The target is acetylxylan esterase from Vibrio: MRAIHSLSELSLAAILHPLEQDGIVTERALMEVNDAQPPLRDPHRLISNISHPELLEFQPQQDNGHAILIIPGGGYQFVSIDNEGIEVAKGLSSMGYHAFCLNYRLPNNNDGSDLEELTPIVDARAALSVVRQLAPKAKVGVMGFSAGGHLAGWLSTDKRSSRPDFTCLMYPVVSMTSDFTHLGTYENVVNALHDAQQVSLLSIDKRISSDVAPMFIMHAKDDEVVVAEHSIKLHHALLAASVPSELTLFERGGHGFGAYVREGSDAKGWLQRFDDWVHNLDMDQ

The starting minibinder is: MRELVNRFARELAAMAASLRFTDEERAEAERLIDAMKNAETPYLVHMWKDDAKFYLERVNRRN

Folding the sequences together gives this model.
Amino acid sequence: MRAIHSLSELSLAAILHPLEQDGIVTERALMEVNDAQPPLRDPHRLISNISHPELLEFQPQQDNGHAILIIPGGGYQFVSIDNEGIEVAKGLSSMGYHAFCLNYRLPNNNDGSDLEELTPIVDARAALSVVRQLAPKAKVGVMGFSAGGHLAGWLSTDKRSSRPDFTCLMYPVVSMTSDFTHLGTYENVVNALHDAQQVSLLSIDKRISSDVAPMFIMHAKDDEVVVAEHSIKLHHALLAASVPSELTLFERGGHGFGAYVREGSDAKGWLQRFDDWVHNLDMDQ
Amino acid sequence: MRELVNRFARELAAMAASLRFTDEERAEAERLIDAMKNAETPYLVHMWKDDAKFYLERVNRRN
């Protein structure tokens, strides 16, 4: 474990944007970087103790008219910045997307109040606003992984600010009220709230209404960390509300692969499936 | 965390018990399982467990 002041101290090919939400200047404490052990061929860094949110910008080589806000997972305990952020952003930028990766503050940083003021939610809203400013002509989507899928789902159903134009959820945490919830993610959010009765407001499937933008959900059936029932439940809610949606269930893929799809995984090519889906949305306008 | 690692170690050992390995395949399987056993967080335990599982299934397909 090592400490840094900013993601700019990592070896990155991205433009860094510090996020300021409400004009309050937050003292920048050192962030903690935990490298996966033993070392993998590819970087697999977990970021925690985030005092100031940051947005990484990856500009497209040939602009395809879309921007993507990428929200990594990590159980609301850390941000898995490489496999579910930076490396996905590189893939998307090579396909012409204006890609952005969010390093959001975790719920336990300074919360203990209203659900709408949880730091990851505040940071995700600020990030979406900045993405729209930096890509003003683009259709703006959000892509979220695991617990970051919960955060992306919150943005997609947000009642307080503007929503993305489309959503992709990878093995998302959805239900906080079902017996199959991911306990670690649930605990990290609920422990940041002083009122446990707000727990029913945490489930994304219970936030769906007919005005939600189209969603593409992908999940491996053999996921033992976040069970595929999360995605199935969300897809059923989307269908019941007549929201355009697609669910792809891979037979084998495991959890948390992101850009690092395992040899033999049925999730191979998932990023191309996303791109195909986005272009099909364009044709259906 | 010890119980999670012990459970996964037993599951992976059971998968491996019916497989035939080359020396190189055995070394790689042992490396992945050892990585899981030495992992620092439940997240990394699950990651290495999935890597090991996929590797053992790849060995199984070769048989």

All structures and outcomes here come from a structural model and have not been checked by experiment.

## Trial 1: Phe54

Problem: The binder's Phe54, on helix 3, packs against the target's Arg252, Gly253, Arg262, Gly264 and Ser265. What does Phe54→Tyr do?

Solution: Predicted binding is about the same, and the starting design remains the current lead. Tyrosine keeps the packing and adds hydrogen bonds to the target's Asp222 and Gly253 backbone, which may only repay the cost of taking its hydroxyl out of water.

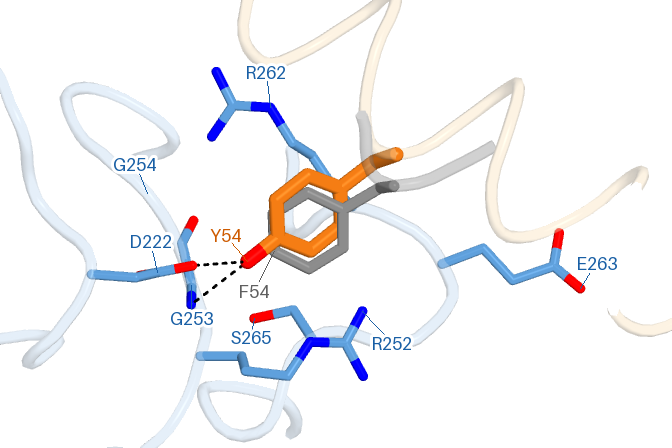
Phe54→Tyr near the target's Asp222, Arg252 and Gly253, with the old side chain gray, the new one orange and target residues blue. Dashes in these pictures mark polar contacts in a single prediction; some don't hold up in repeat predictions, and the text doesn't count them.

## Trial 2: Glu40 and Arg58

Problem: The binder's Glu40, in a loop, has no steady target contact, while its Arg58, on helix 3, forms a salt bridge with the target's Glu263. How does Glu40→Lys/Arg58→Asp fare?

Solution: It ranks higher and becomes the current lead. Lys40 makes no steady contact either, while Asp58 pairs with the target's Arg252. That switch of partners may explain the gain, though neither substitution is tested alone.

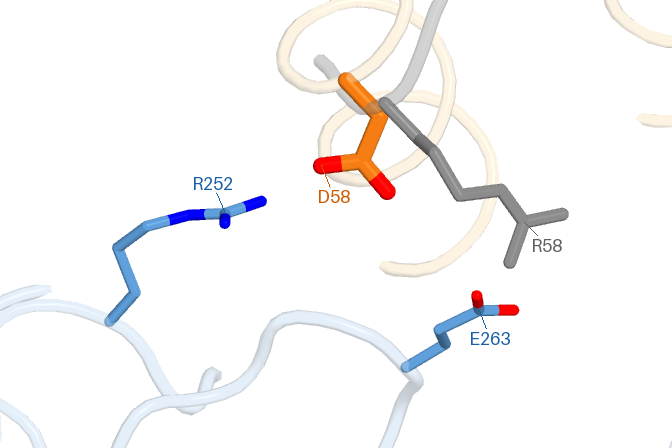
Arg58→Asp with the target's Arg252 and Glu263.

## Trial 3: Lys49 and Lys53

Problem: Both of these helix 3 lysines form salt bridges with the target's Glu224. What follows from Lys49→Arg/Lys53→Leu?

Solution: Predicted binding is much weaker, so the pair is dropped. Arg49 keeps its bridge, but Leu53 only grazes the target's Arg252, and the binder shifts position. Removing a positive charge beside an acidic loop is a plausible cause, although the arginine could contribute.

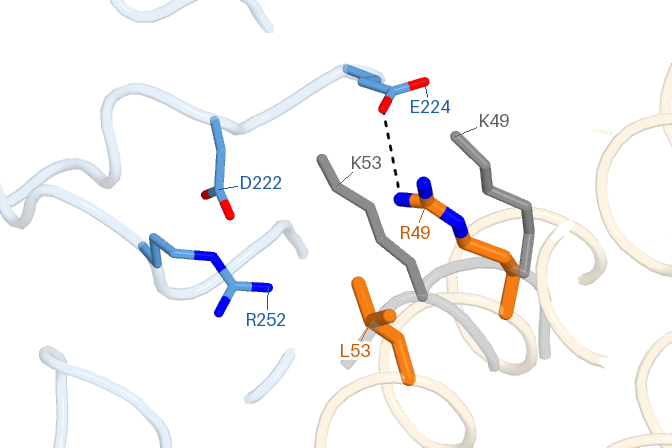
Lys49→Arg/Lys53→Leu near the target's Asp222, Glu224 and Arg252.

## Trial 4: Trp48

Problem: The binder's Trp48, on helix 3, rests against the target's Leu40. What is the effect of Trp48→Tyr?

Solution: The substitution is predicted to stabilize the complex and joins the current lead. Tyr48 itself only brushes the target's Arg41, but the binder's Leu32 now reaches target Leu40, and its Met47 packs against target Arg41 and His44. The smaller ring may let these neighbors settle closer.

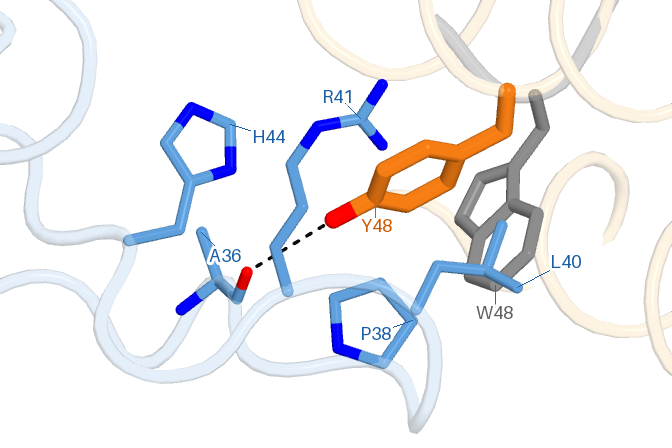
Trp48→Tyr beside the target's Pro38, Leu40 and Arg41.

## Trial 5: Tyr55

Problem: Tyr55, on the binder's helix 3, makes no lasting contact with the target. How does the complex respond to Tyr55→Asp?

Solution: By the model, this variant is far less likely to bind, and it is set aside. Asp55 gains a salt bridge to the target's Arg262, but the binder moves, and its Leu32 and Met47 lose contacts. In this setting, the new pairing seems to come at the expense of the fit elsewhere.

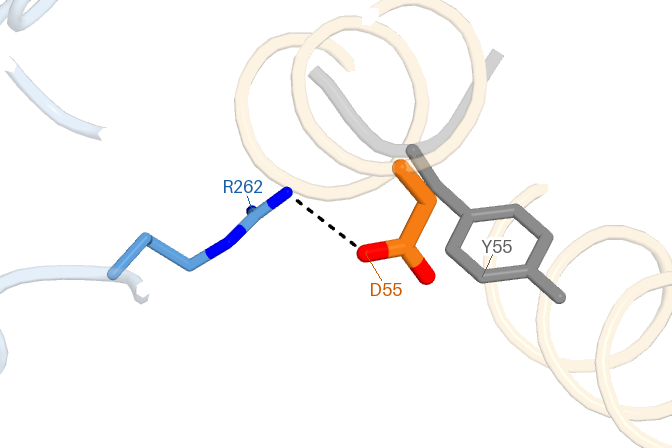
Tyr55→Asp with the target's Arg262.

## Trial 6: Arg31, Met47 and Tyr48

Problem: The binder's Arg31, on helix 2, skims target Leu40, and its Tyr48 skims target Arg41. Its Met47 packs against target Arg41, His44 and Gly256. What comes of Arg31→Trp/Met47→Glu/Tyr48→Trp?

Solution: The design ranks far lower, and none of the three is kept. Trp31 meets the target's Arg41, Glu47 pairs with Arg262, and Trp48 covers Pro38, Pro39 and Leu40. However, the binder's Leu32 loses its packing and its Asp51 loses a bridge to target Arg41. Giving up methionine's greasy surface and undoing trial 4 may both matter.

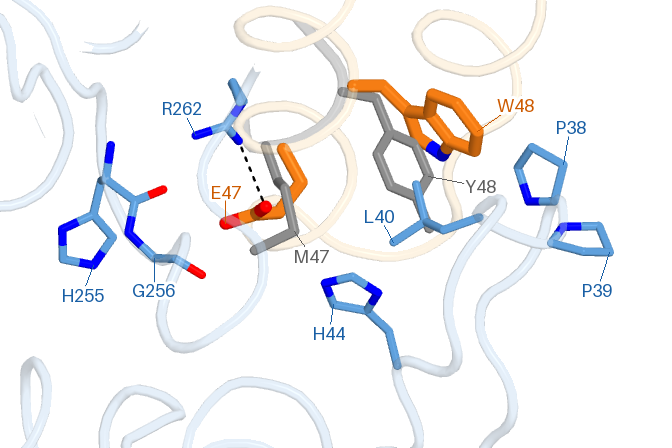
Met47→Glu/Tyr48→Trp near the target's Pro38, Leu40, His44 and Arg262.

## Trial 7: Asp50

Problem: The binder's Asp50, on helix 3, forms a salt bridge with the target's Arg262 but lies near the like charge of Glu224. What happens with Asp50→Tyr?

Solution: It is predicted to destabilize the complex greatly, so the current lead stands. Tyr50 hydrogen-bonds to the backbone of the target's Asp222 and Glu224 and packs against Gly254 and Arg262. These contacts apparently cannot replace the lost charge pair here.

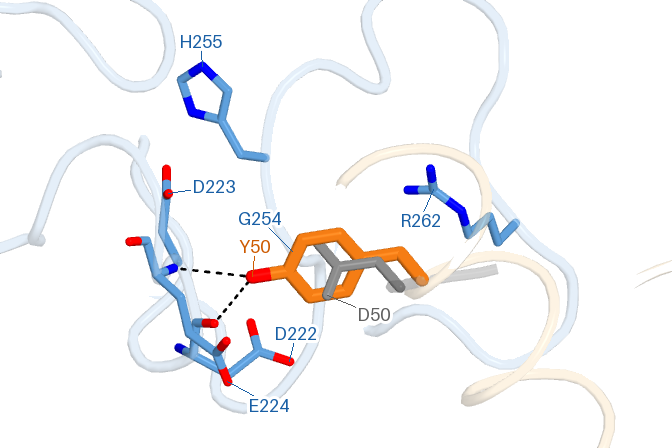
Asp50→Tyr among the target's Asp222, Glu224, Gly254 and Arg262.

## Trial 8: Arg31 and Tyr48

Problem: The binder's Arg31 and Tyr48 lightly touch the target's Leu40 and Arg41, respectively. Where does Arg31→Val/Tyr48→Lys rank?

Solution: It ranks far lower and is discarded. Val31 has no steady contact, and Lys48 just reaches target Leu40. The binder's Leu32 loses that leucine, while its Met47 and Asp51 lose target Arg41. Lysine may be a poor neighbor for that arginine, though the two substitutions cannot be separated.

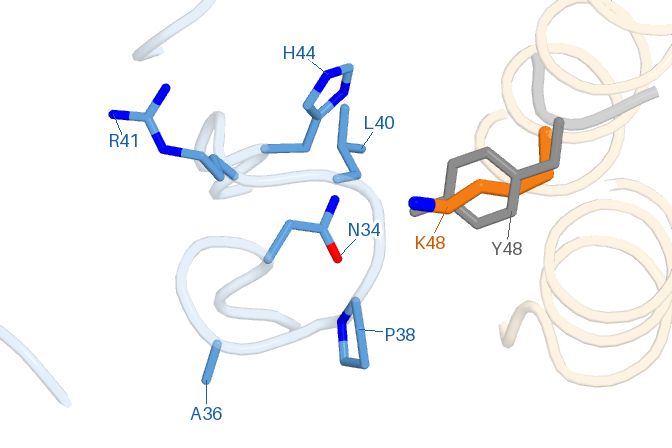
Tyr48→Lys near the target's Pro38, Leu40 and Arg41.

## Trial 9: Phe54 again

Problem: In the current lead, Phe54 lies against the target's Arg252, Gly253, Arg262 and Ser265. What does Phe54→His change?

Solution: Predicted binding becomes much weaker, and phenylalanine stays. Histidine hydrogen-bonds to the target's Asp222, as tyrosine did, but packs only against Gly253. The binder's Met47, Asp50 and Asp51 also lose contacts with target Arg262. This patch probably needs a larger, less polar ring.

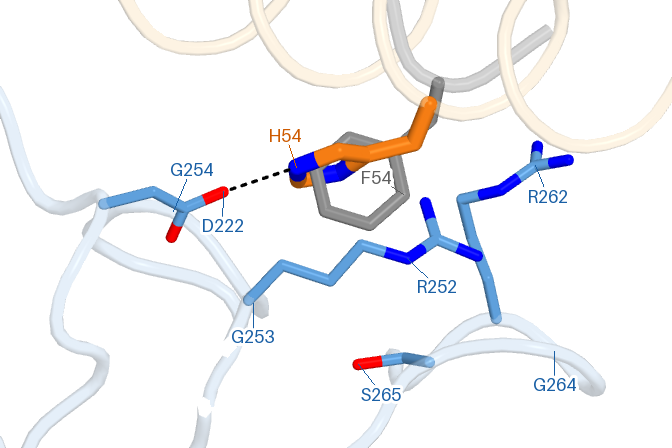
Phe54→His among the target's Asp222, Arg252, Gly253 and Arg262.

## Trial 10: Leu32 and Asp58

Problem: The binder's Leu32, on helix 2, packs against target Leu40, and its Asp58 now sits at the fringe of target Glu263. How does Leu32→Gln/Asp58→Glu compare?

Solution: The ranking hardly moves, and the current lead is retained. Gln32 preserves the packing, while Glu58 leans on target Glu263 despite their like charges. Both positions may be tolerant, or small effects may cancel.

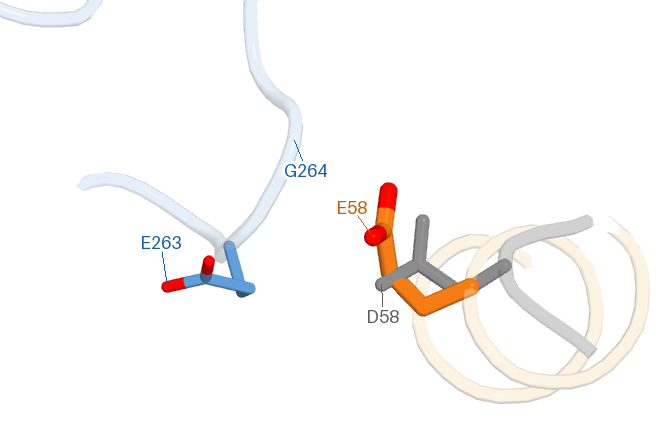
Asp58→Glu beside the target's Glu263 and Gly264.

## Trial 11: Tyr43

Problem: The binder's Tyr43, on helix 3, packs against the target's Leu46 and hydrogen-bonds to Ser80. What results from Tyr43→His?

Solution: The model finds the variant much less likely to bind, so tyrosine remains. His43 packs against the target's Leu46 and Phe78, but the bond to Ser80 disappears. The shorter side chain probably cannot reach where the tyrosine hydroxyl does.

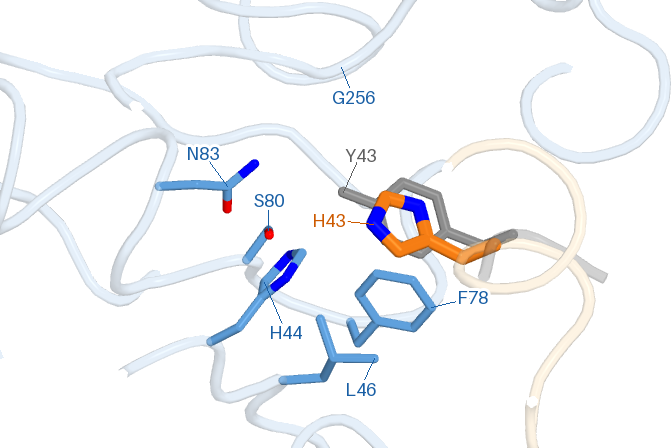
Tyr43→His near the target's Leu46, Phe78 and Ser80.

## Trial 12: Tyr48

Problem: The binder's Tyr48 has only a glancing contact with the target's Arg41. What does Tyr48→His do on its own?

Solution: Predicted binding is far weaker, and the substitution is not kept. His48 has no steady target contact, and the binder's Leu32 and Met47 lose packing against target Leu40 and Arg41. Since tryptophan also ranks below it, tyrosine may have the size and shape that best position its neighbors.

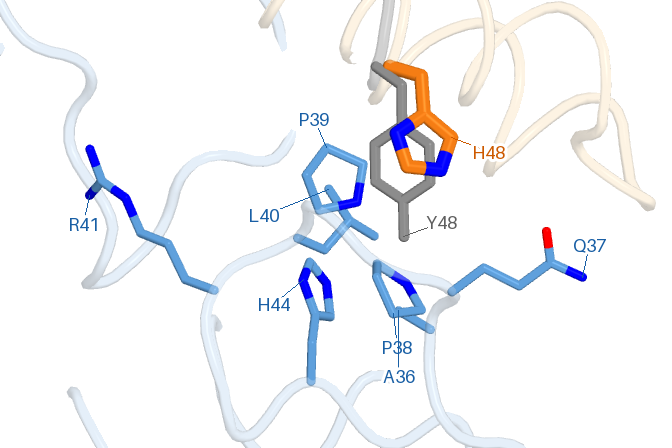
Tyr48→His near the target's Pro38, Leu40 and Arg41.

## Trial 13: Leu44, Asp50 and Tyr55

Problem: On helix 3, the binder's Leu44 grazes target His44, its Asp50 pairs with target Arg262, and its Tyr55 has no steady contact. How does Leu44→Phe/Asp50→Tyr/Tyr55→Asp fare?

Solution: Together they are predicted to stabilize the complex, giving a new current lead, although two of them ranked far lower alone. Phe44 packs against the target's Asp35, His44 and Leu46. Tyr50 hydrogen-bonds to target Asp222 and the backbone of Gly253 and Gly254, while Asp55 pairs with target Arg262.

Asp55 may take over the salt bridge that Asp50 gives up, freeing tyrosine to lie against the glycines. Phe44 may contribute too, but its share is not isolated.

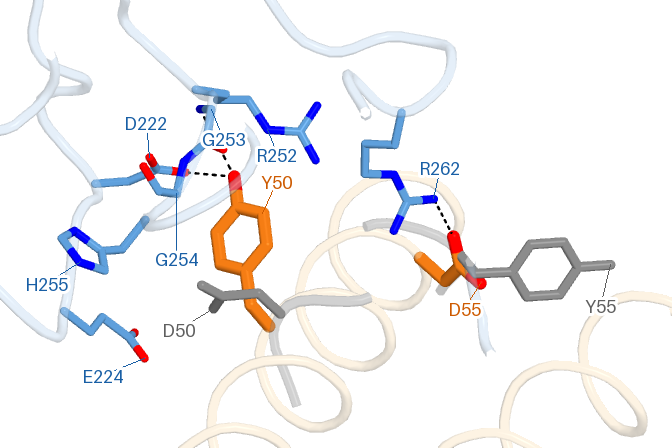
Asp50→Tyr/Tyr55→Asp with the target's Asp222, Gly253, Gly254 and Arg262.

## Trial 14: Phe44, Met47 and Asp58

Problem: The binder's Phe44 packs against target Asp35, His44 and Leu46, its Met47 touches target His44, and its Asp58 pairs with target Arg252. What follows from Phe44→Met/Met47→Glu/Asp58→Pro?

Solution: The variant ranks far lower and is dropped. The model cannot place it reliably, so no contacts explain the result. Losing an aromatic ring, introducing a charge at the interface and putting proline in a helix could each play a part.

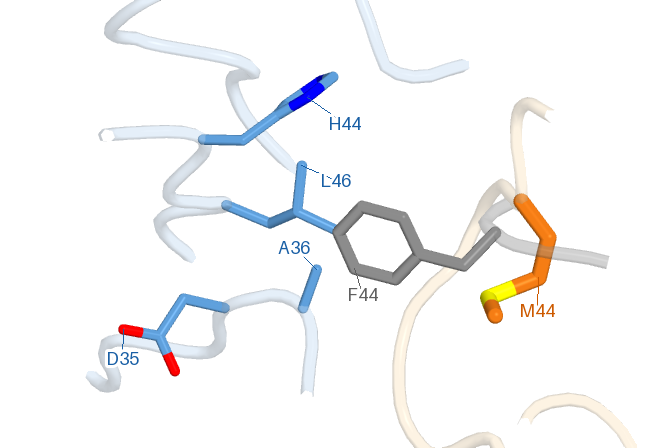
Phe44→Met near the target's Asp35, His44 and Leu46, with the variant overlaid on the earlier design's pose.

## The final design

The best design comes from trial 13 and ranks far higher than the start. It carries Glu40→Lys/Leu44→Phe/Trp48→Tyr/Asp50→Tyr/Tyr55→Asp/Arg58→Asp: MRELVNRFARELAAMAASLRFTDEERAEAERLIDAMKNAKTPYFVHMYKYDAKFDLEDVNRRN

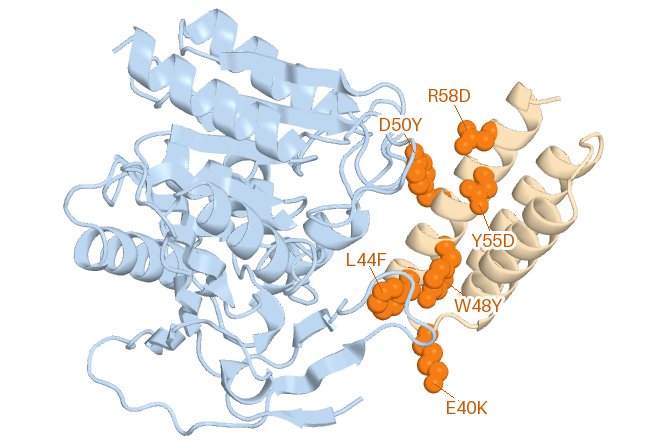
The final complex, with the target pale blue, the binder pale orange and side chains that differ from the start as orange spheres.

## What the target wants

The predictions favor an interface carried by helix 3, with aromatic rings at several points. The binder's Tyr43 hydrogen-bonds to target His44, Ser80 and Asn83, with its Phe44 and Met47 packing against the same histidine. Its Tyr48 lies on target Leu40 and bonds to the Pro38 backbone. Position 54 suits phenylalanine or tyrosine between the target's Arg252 and Arg262.

The favored charges complement the target's: binder Lys49 and Lys53 face Glu224, Asp51 and Asp55 face Arg262, and Glu57 and Asp58 face Arg252. The binder's Tyr50 and Asp55 are favored only in combination, alongside Phe44.

The model argues against histidine at binder positions 43, 48 and 54. Less certainly, because they appear only with other substitutions, it disfavors glutamate at 47, lysine at 48, leucine at 53 and proline at 58.